A helical minibinder against a GFA family protein

The binder covers a polar stretch of strands and loops on a GFA family protein from Alphaproteobacteria, where acidic side chains are interspersed with arginines. It has 94 residues and meets this surface with two helices. No binding measurements enter this account: every structure and every effect is a prediction.

The target sequence, possibly one domain of the protein, is MTGAVRDETPRNRTGGCACGSVRYRVDGPMKQVIACHCSICRRQTSHFLAFTAAWTDQLSVTGADRIAWYRSSETSRRGFCSDCGSFLFFETDGAEKVSISAGSLDDDTGFRLVAHIHVDDKSGYYQIADDAARWPQGGDDVPMPPRDA

The starting binder is GLGSGLSKKTKKKIRIEIKSTFFDIIKLIRKIARLKRMTKEYKAALKEAKAEGESKKEIEEIEKQIKEYKSDIIEDKKNLAGSKIKYIILKLLL

Structure prediction before any mutation:
Amino acid sequence: MTGAVRDETPRNRTGGCACGSVRYRVDGPMKQVIACHCSICRRQTSHFLAFTAAWTDQLSVTGADRIAWYRSSETSRRGFCSDCGSFLFFETDGAEKVSISAGSLDDDTGFRLVAHIHVDDKSGYYQIADDAARWPQGGDDVPMPPRDA
Amino acid sequence: GLGSGLSKKTKKKIRIEIKSTFFDIIKLIRKIARLKRMTKEYKAALKEAKAEGESKKEIEEIEKQIKEYKSDIIEDKKNLAGSKIKYIILKLLL
Repeated sequence: MTGAVRDETPRNRTGGCACGSVRYRVDGPMKQVIACHCSICRRQTSHFLAFTAAWTDQLSVTGADRIAWYRSSETSRRGFCSDCGSFLFFETDGAEKVSISAGSLDDDTGFRLVAHIHVDDKSGYYQIADDAARWPQGGDDVPMPPRDA
Repeated sequence: GLGSGLSKKTKKKIRIEIKSTFFDIIKLIRKIARLKRMTKEYKAALKEAKAEGESKKEIEEIEKQIKEYKSDIIEDKKNLAGSKIKYIILKLLL
């Protein structure tokens, strides 16, 4: 092998809520971490939501009946454990991908925070100290990895 | 009362939930189909590994993965049945 090792797309991860009632497994690649500073994310998580994402057909969930869903818009819902309150999933109806709380990962090796979105809605009590790209609103350019990555 | 006595706002929420439930059904069908393909592929890999005399550890890892996929299919089928029932109930509320 020659040359420097490049960052690789993280894949094949497990995670779940704090109490263990909801567990998941991803059998495929996962998106790098994005921090969302929007007002809903702030209220649900007390600070901001750091999320990754997976393809919906590659995500398996145990204890799905313990997930409570908050319908945050006509097209979107937010899933959290009904037993312990842990935020887990953000879903847009009909989308092929699902956003997953990065804090719910058992092993976050290979994940990096690569962008901040909705920074115009950020709370005033902290500063973003990293060099990751900042977007005033939504519309980051971080793609989903290909299903085979 | 139910159905005839529901407000316009409540009926809109039910229609949104019907659509969301329909998408849940579609996602579960796709997941089960993928899991069945993965199970078939891993069963073929297991047969080949046994024929080639692979180590006990390697064979056990393949068997574990097959067991996980089969368990996932069972869970997803239960969730699919539940989502179908929810879809019917929501439609009856309108």

The binder's first helix runs from the target's Glu74 and Arg71, past Asp93, Arg77 and Glu91, to the loops around Asp57 and Asp27. The second lies by the target's Arg25 and Ser60. All replacements are in the binder, and each variant is built on the best design so far and compared with it.

The first variant has tyrosine in place of Arg34, which forms a salt bridge with the target's Asp27, hydrogen-bonds to its backbone and rests against Asp57 and Gln58. With tyrosine there, predicted binding is far weaker, and no reliable binding position emerges. Tyrosine has no charge to offer this acidic patch, which probably explains the loss.

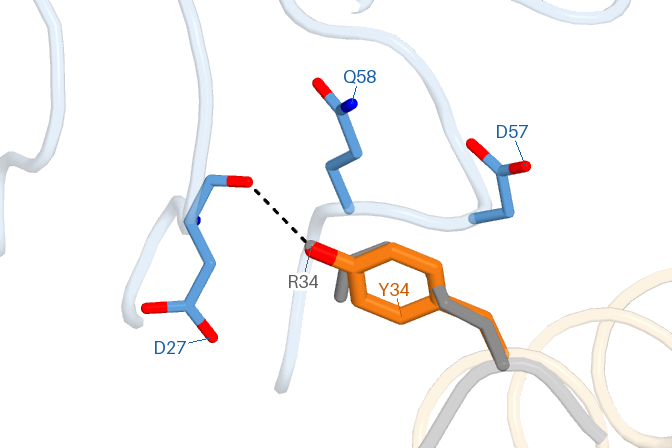
Tyrosine in place of Arg34 near the target's Asp27, Asp57 and Gln58, with the old side chain gray, the new one orange and target residues blue. In every panel, a dashed line is a polar contact in that particular model; the text counts only contacts that most of the models share.

Next come arginine in place of Lys27, glutamine in place of Lys31 and methionine in place of Glu75. On the target, Lys27 pairs with Glu91 and touches Thr56, close to the like-charged Arg77. Lys31 lies against Asp57 and hydrogen-bonds to the Leu59 backbone, while Glu75 grazes Val61 and Gly63. In this model, the set appears to leave the binder much worse at binding, with its placement uncertain. Arginine may fit poorly beside Arg77, but the three effects cannot be separated.

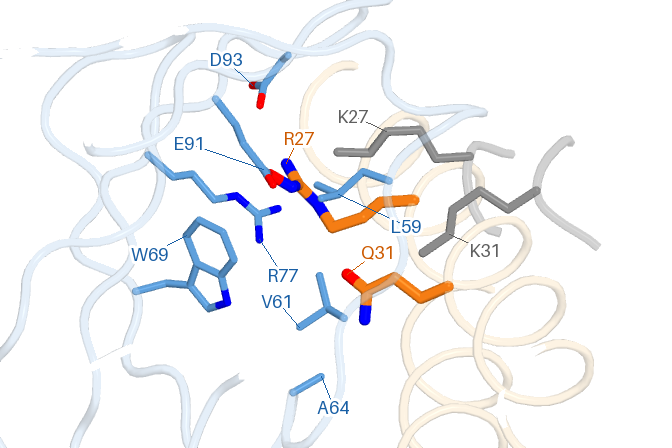
Arginine in place of Lys27 and glutamine in place of Lys31, with target residues including Leu59, Arg77 and Glu91.

Another variant puts isoleucine in place of Phe23, aspartate in place of Glu68 and lysine in place of Asp72. Phe23 lies on the target's Asp93 and Gly94, Glu68 brushes Arg25, and Asp72 forms a salt bridge with Arg25 and a hydrogen bond with Ser60. Predicted binding drops sharply, leaving no dependable complex. Lysine would turn attraction to Arg25 into repulsion, though losing the ring at 23 could matter too.

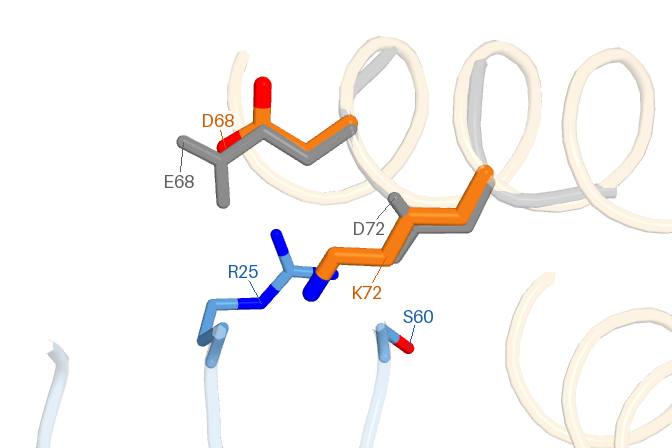
Lysine in place of Asp72 and aspartate in place of Glu68, by the target's Arg25 and Ser60.

Alanine in place of Asp24 comes with serine in place of Lys31 and arginine in place of Glu75. Asp24 pairs with the target's Arg77, near the like-charged Glu91; the other two lie by Leu59 and Val61, respectively. With these in place, modelled binding is far weaker and the docking is uncertain. Losing the Arg77 salt bridge and the long side chain at 31 could both contribute.

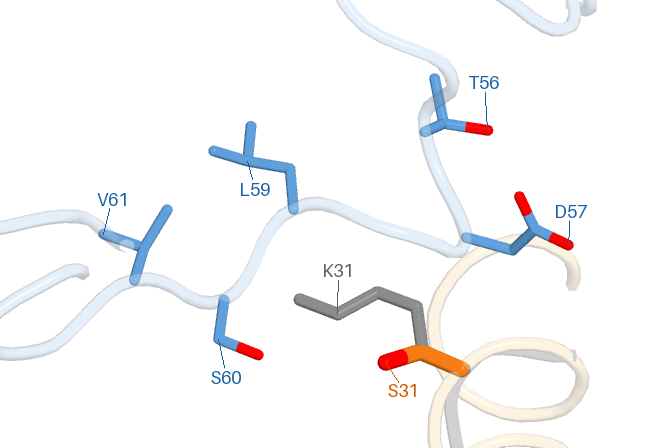
Serine in place of Lys31, near the target's Asp57, Leu59 and Ser60.

Aspartate in place of Phe23 is then tried alone, at the contact with the target's Asp93 and Gly94. It appears to leave the modelled binder much worse at binding, with no convincing position on the target. A flat ring can lie against a glycine-containing loop, whereas aspartate covers little and would probably repel Asp93.

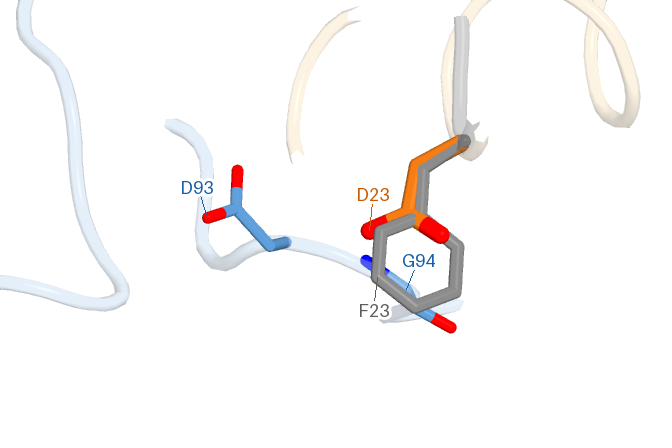
Aspartate in place of Phe23, beside the target's Asp93 and Gly94.

The next variant has methionine in place of Leu35, aspartate in place of Glu68 and glutamate in place of Asp72. Leu35 makes no lasting target contact, and both acids face the target's Arg25. Predicted binding goes down steeply, and the complex is poorly defined. All charges are preserved, so side-chain reach near Arg25 may matter, although the methionine could share the blame.

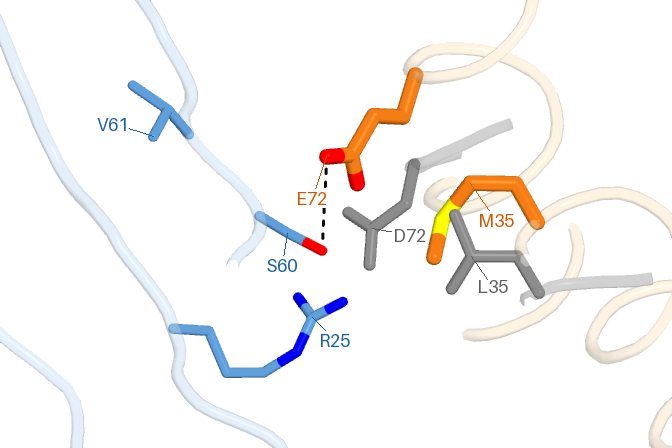
Glutamate in place of Asp72 and methionine in place of Leu35, with the target's Arg25, Ser60 and Val61.

Isoleucine in place of Leu35 alters only that non-contacting position. With it in place, predicted binding is about the same. Isoleucine also stays clear of the target, as might be expected of so conservative a swap. The binder's Glu68 gains a salt bridge with the target's Arg25 without evident benefit, and the starting design is retained.

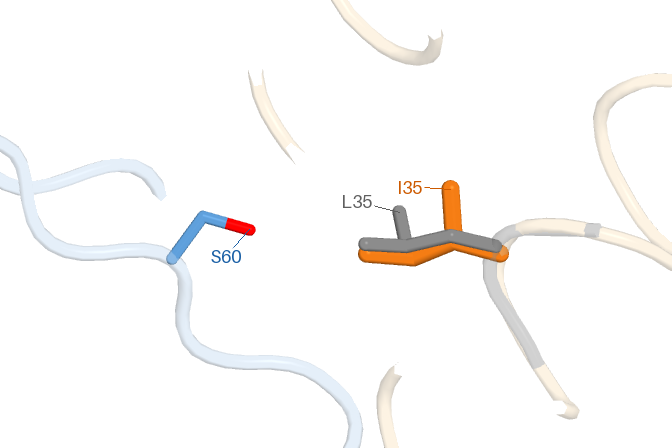
Isoleucine in place of Leu35, with the target's Ser60.

Threonine in place of Asp76 changes a second-helix residue that has no steady contact with the target. In this model, it appears to leave the binder better at binding, and this becomes the best design so far. Thr76 makes no lasting contact either, but the binder's Glu17 now pairs with the target's Arg71, and its Asn79 hydrogen-bonds to the backbone of the target's Val61. The effect seems indirect: removing a negative charge near an acidic surface may let the helices settle differently.

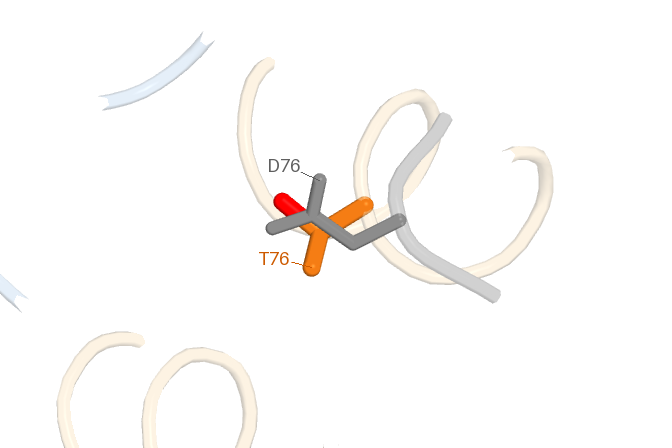
Threonine in place of Asp76, with no target residue near enough to draw.

On this Thr76 design come histidine in place of Arg34, lysine in place of Met38 and alanine in place of Glu75. Arg34 holds the target's Asp27, Met38 has no steady partner, and Glu75 now rests on the target's Thr62. Predicted binding falls a long way, with no trustworthy arrangement of the chains. Histidine is shorter than arginine and mostly neutral, so a lost Asp27 salt bridge is a likely contributor, as with tyrosine.

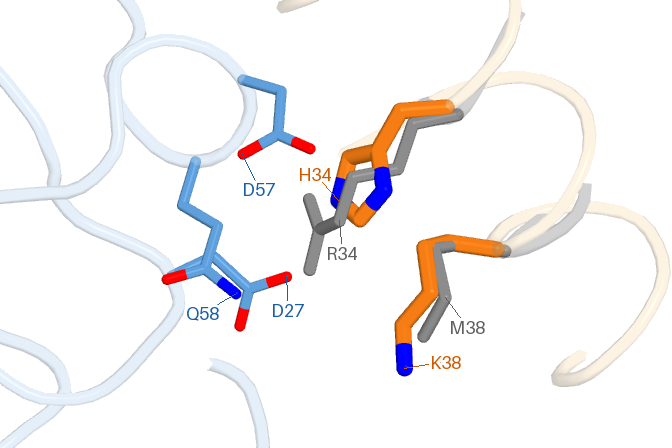
Histidine in place of Arg34 and lysine in place of Met38, near the target's Asp27, Asp57 and Gln58.

Methionine in place of Asp24, glutamate in place of Asp72 and glycine in place of Glu75 alter the residues facing the target's Arg77, Arg25 and Thr62, respectively. With these in place, computed binding is far weaker and the binder's location is in doubt. Methionine cannot pair with Arg77, glutamate changes the reach toward Arg25, and glycine tends to loosen a helix; any of these could be responsible.

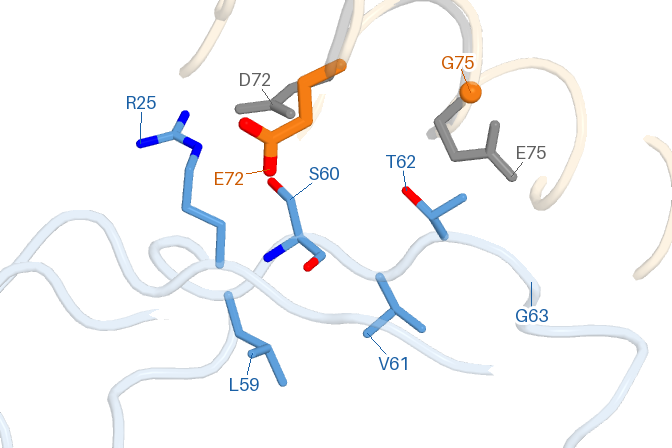
Glutamate in place of Asp72 and glycine in place of Glu75, with target residues including Arg25, Ser60 and Thr62.

Tyrosine in place of Phe23 adds just a hydroxyl to the ring lying on the target's Asp93 and Gly94. In this model, it appears to leave the binder much worse at binding, and no clear bound arrangement is found. The earlier contacts do not explain so large an effect.

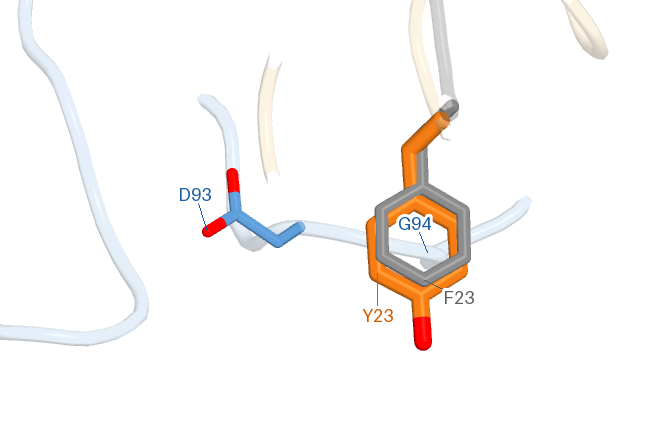
Tyrosine in place of Phe23, beside the target's Asp93 and Gly94.

Tyrosine then goes in place of each of Asp24, Asp72 and Glu75, the partners of the target's Arg77, Arg25 and Thr62. Predicted binding drops heavily, and the binder cannot be placed reliably. Neutral, bulky rings would remove the salt bridges to both arginines and might crowd the interface.

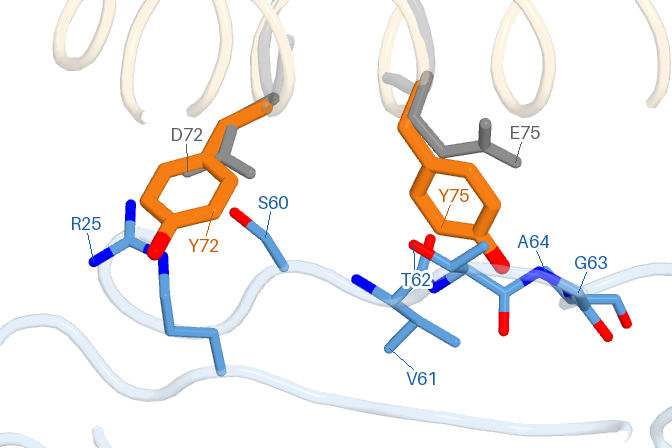
Tyrosines in place of Asp72 and Glu75, with target residues including Arg25, Ser60 and Thr62.

The following variant combines tyrosine in place of Phe23, leucine in place of Lys31 and lysine in place of Met38. Phe23 covers the target's Asp93 and Gly94, Lys31 lies on Asp57 and Leu59 and hydrogen-bonds to the Leu59 backbone, and Met38 has no steady contact. With all three in place, predicted binding is far stronger, and they join Thr76 in the best design so far. Tyr23 keeps the ring's contacts, Leu31 rests on Asp57 and Leu59 without the hydrogen bond, and Lys38 just reaches the target's Asp27. Leucine may offer Leu59 a better nonpolar partner, and Lys38 brings positive charge to an acidic patch. Since Tyr23 alone was predicted to do badly, the gain seems to need one or both of its companions, but neither is tested singly.

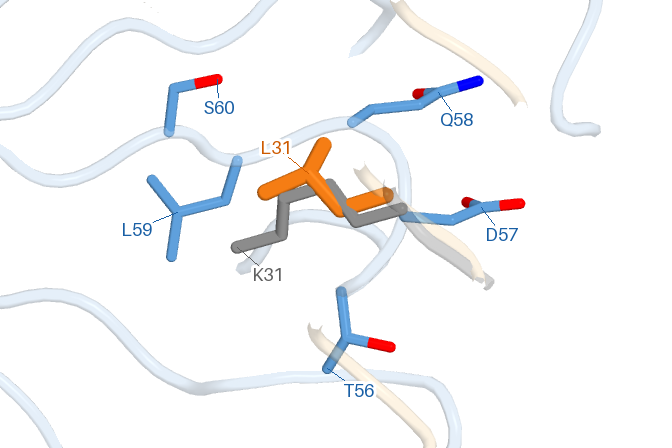
Leucine in place of Lys31, with target residues including Asp57, Gln58 and Leu59.

On that design, threonine in place of Ile18 changes a first-helix residue with no lasting target contact. It appears to leave the modelled binder no better or worse at binding. Threonine also makes no contact, which probably explains the indifference, and Ile18 stays.

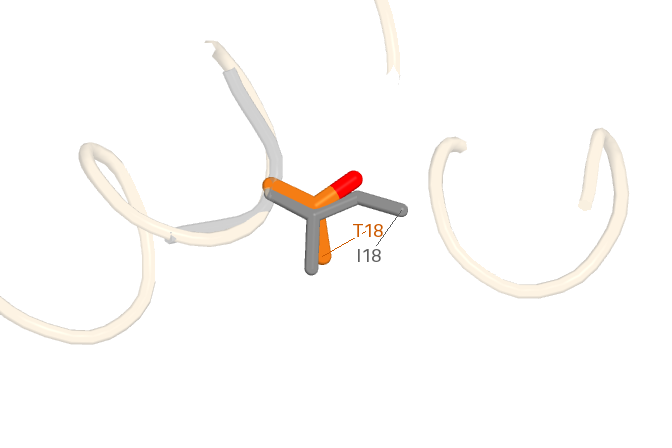
Threonine in place of Ile18, with no target residue within drawing range.

Next are alanine in place of Ser20, phenylalanine in place of Leu31 and glutamate in place of Arg34. On the target, Ser20 hydrogen-bonds to Arg71 and Asp93, Leu31 touches Asp57 and Leu59, and Arg34 pairs with Asp27. Predicted binding goes down sharply, with no credible docking. Glutamate would face Asp27 with the same charge, though the missing serine hydroxyl or the larger ring could also hurt.

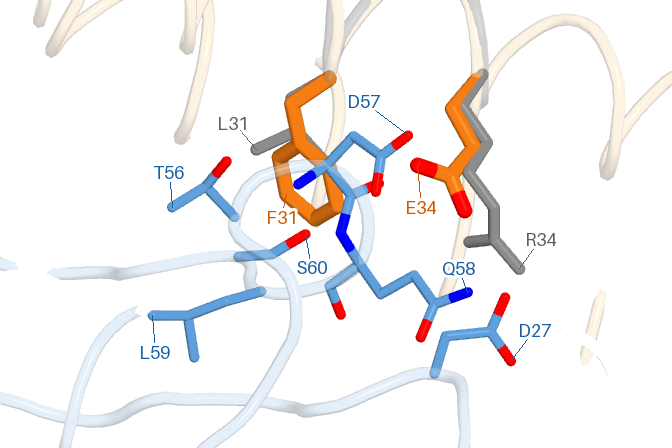
Phenylalanine in place of Leu31 and glutamate in place of Arg34, with target residues including Asp27, Asp57 and Leu59.

Tyrosine in place of Ala45 enlarges a first-helix residue that makes no steady target contact. With it in place, predicted binding is about the same. The ring finds no partner either, presumably being too distant, and it is not carried forward.

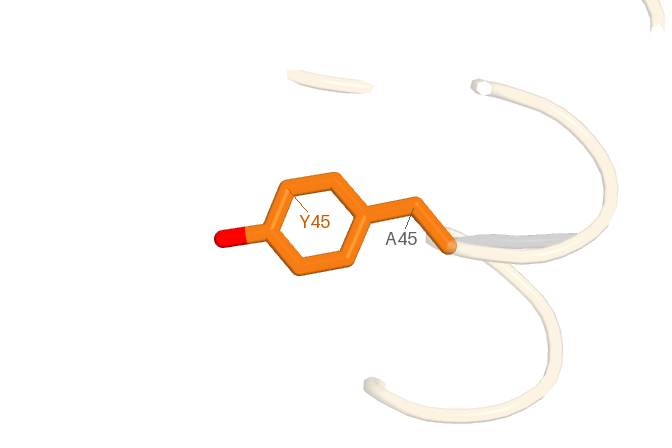
Tyrosine in place of Ala45, with no target residue close enough to show.

Glutamine in place of Glu75 removes the charge from the side chain resting on the target's Thr62. In this model, it appears to leave the binder no better or worse at binding. Glutamine keeps that contact, suggesting that charge matters little here, and Glu75 is retained.

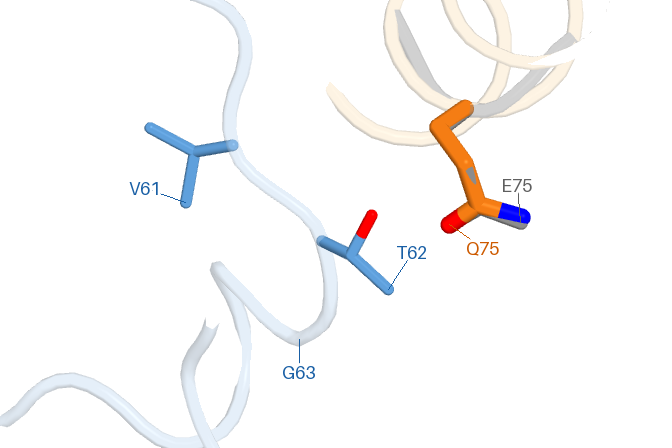
Glutamine in place of Glu75, by the target's Val61, Thr62 and Gly63.

The best design overall has tyrosine in place of Phe23, leucine in place of Lys31, lysine in place of Met38 and threonine in place of Asp76. It is predicted to bind far better than the starting design, through a confidently modelled interface.

Its sequence is GLGSGLSKKTKKKIRIEIKSTFYDIIKLIRLIARLKRKTKEYKAALKEAKAEGESKKEIEEIEKQIKEYKSDIIETKKNLAGSKIKYIILKLLL

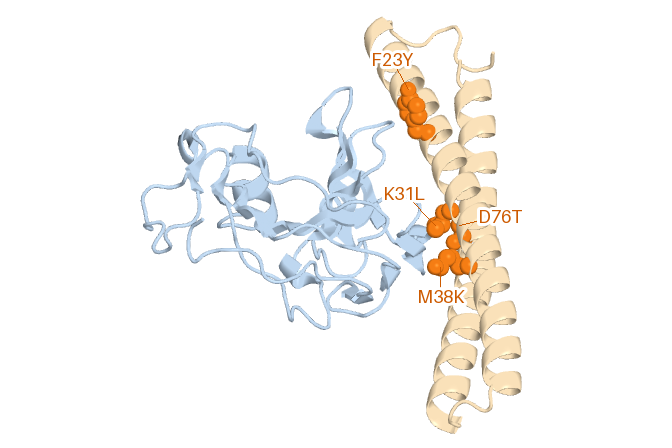
The final complex, with the target pale blue, the binder pale orange and the side chains that differ from the start as orange spheres.

For this target, the predictions favor a binder that matches the surface charge by charge. Arginine at binder position 34, facing the target's Asp27, has direct support from a single replacement. Aspartates at 24 and 72 meet the target's Arg77 and Arg25, and every variant changing either is predicted to bind far worse, though always with other replacements present. Around them, the binder's Lys12, Glu17, Lys27 and Glu68 pair with the target's Glu74, Arg71, Glu91 and Arg25, respectively, while its Ser20, Tyr69 and Asn79 supply hydrogen bonds.

The predictions also favor an aromatic ring at 23 over the target's Asp93 and Gly94, with tyrosine supported only in the company of Leu31 and Lys38. Threonine is preferred to aspartate at 76, and either glutamate or glutamine serves at 75. The replacements tried singly at 18, 35 and 45 make little predicted difference. They argue against an acid at 23, loss of the arginine at 34, and neutralizing, reversing or resizing the acids that face the target's arginines.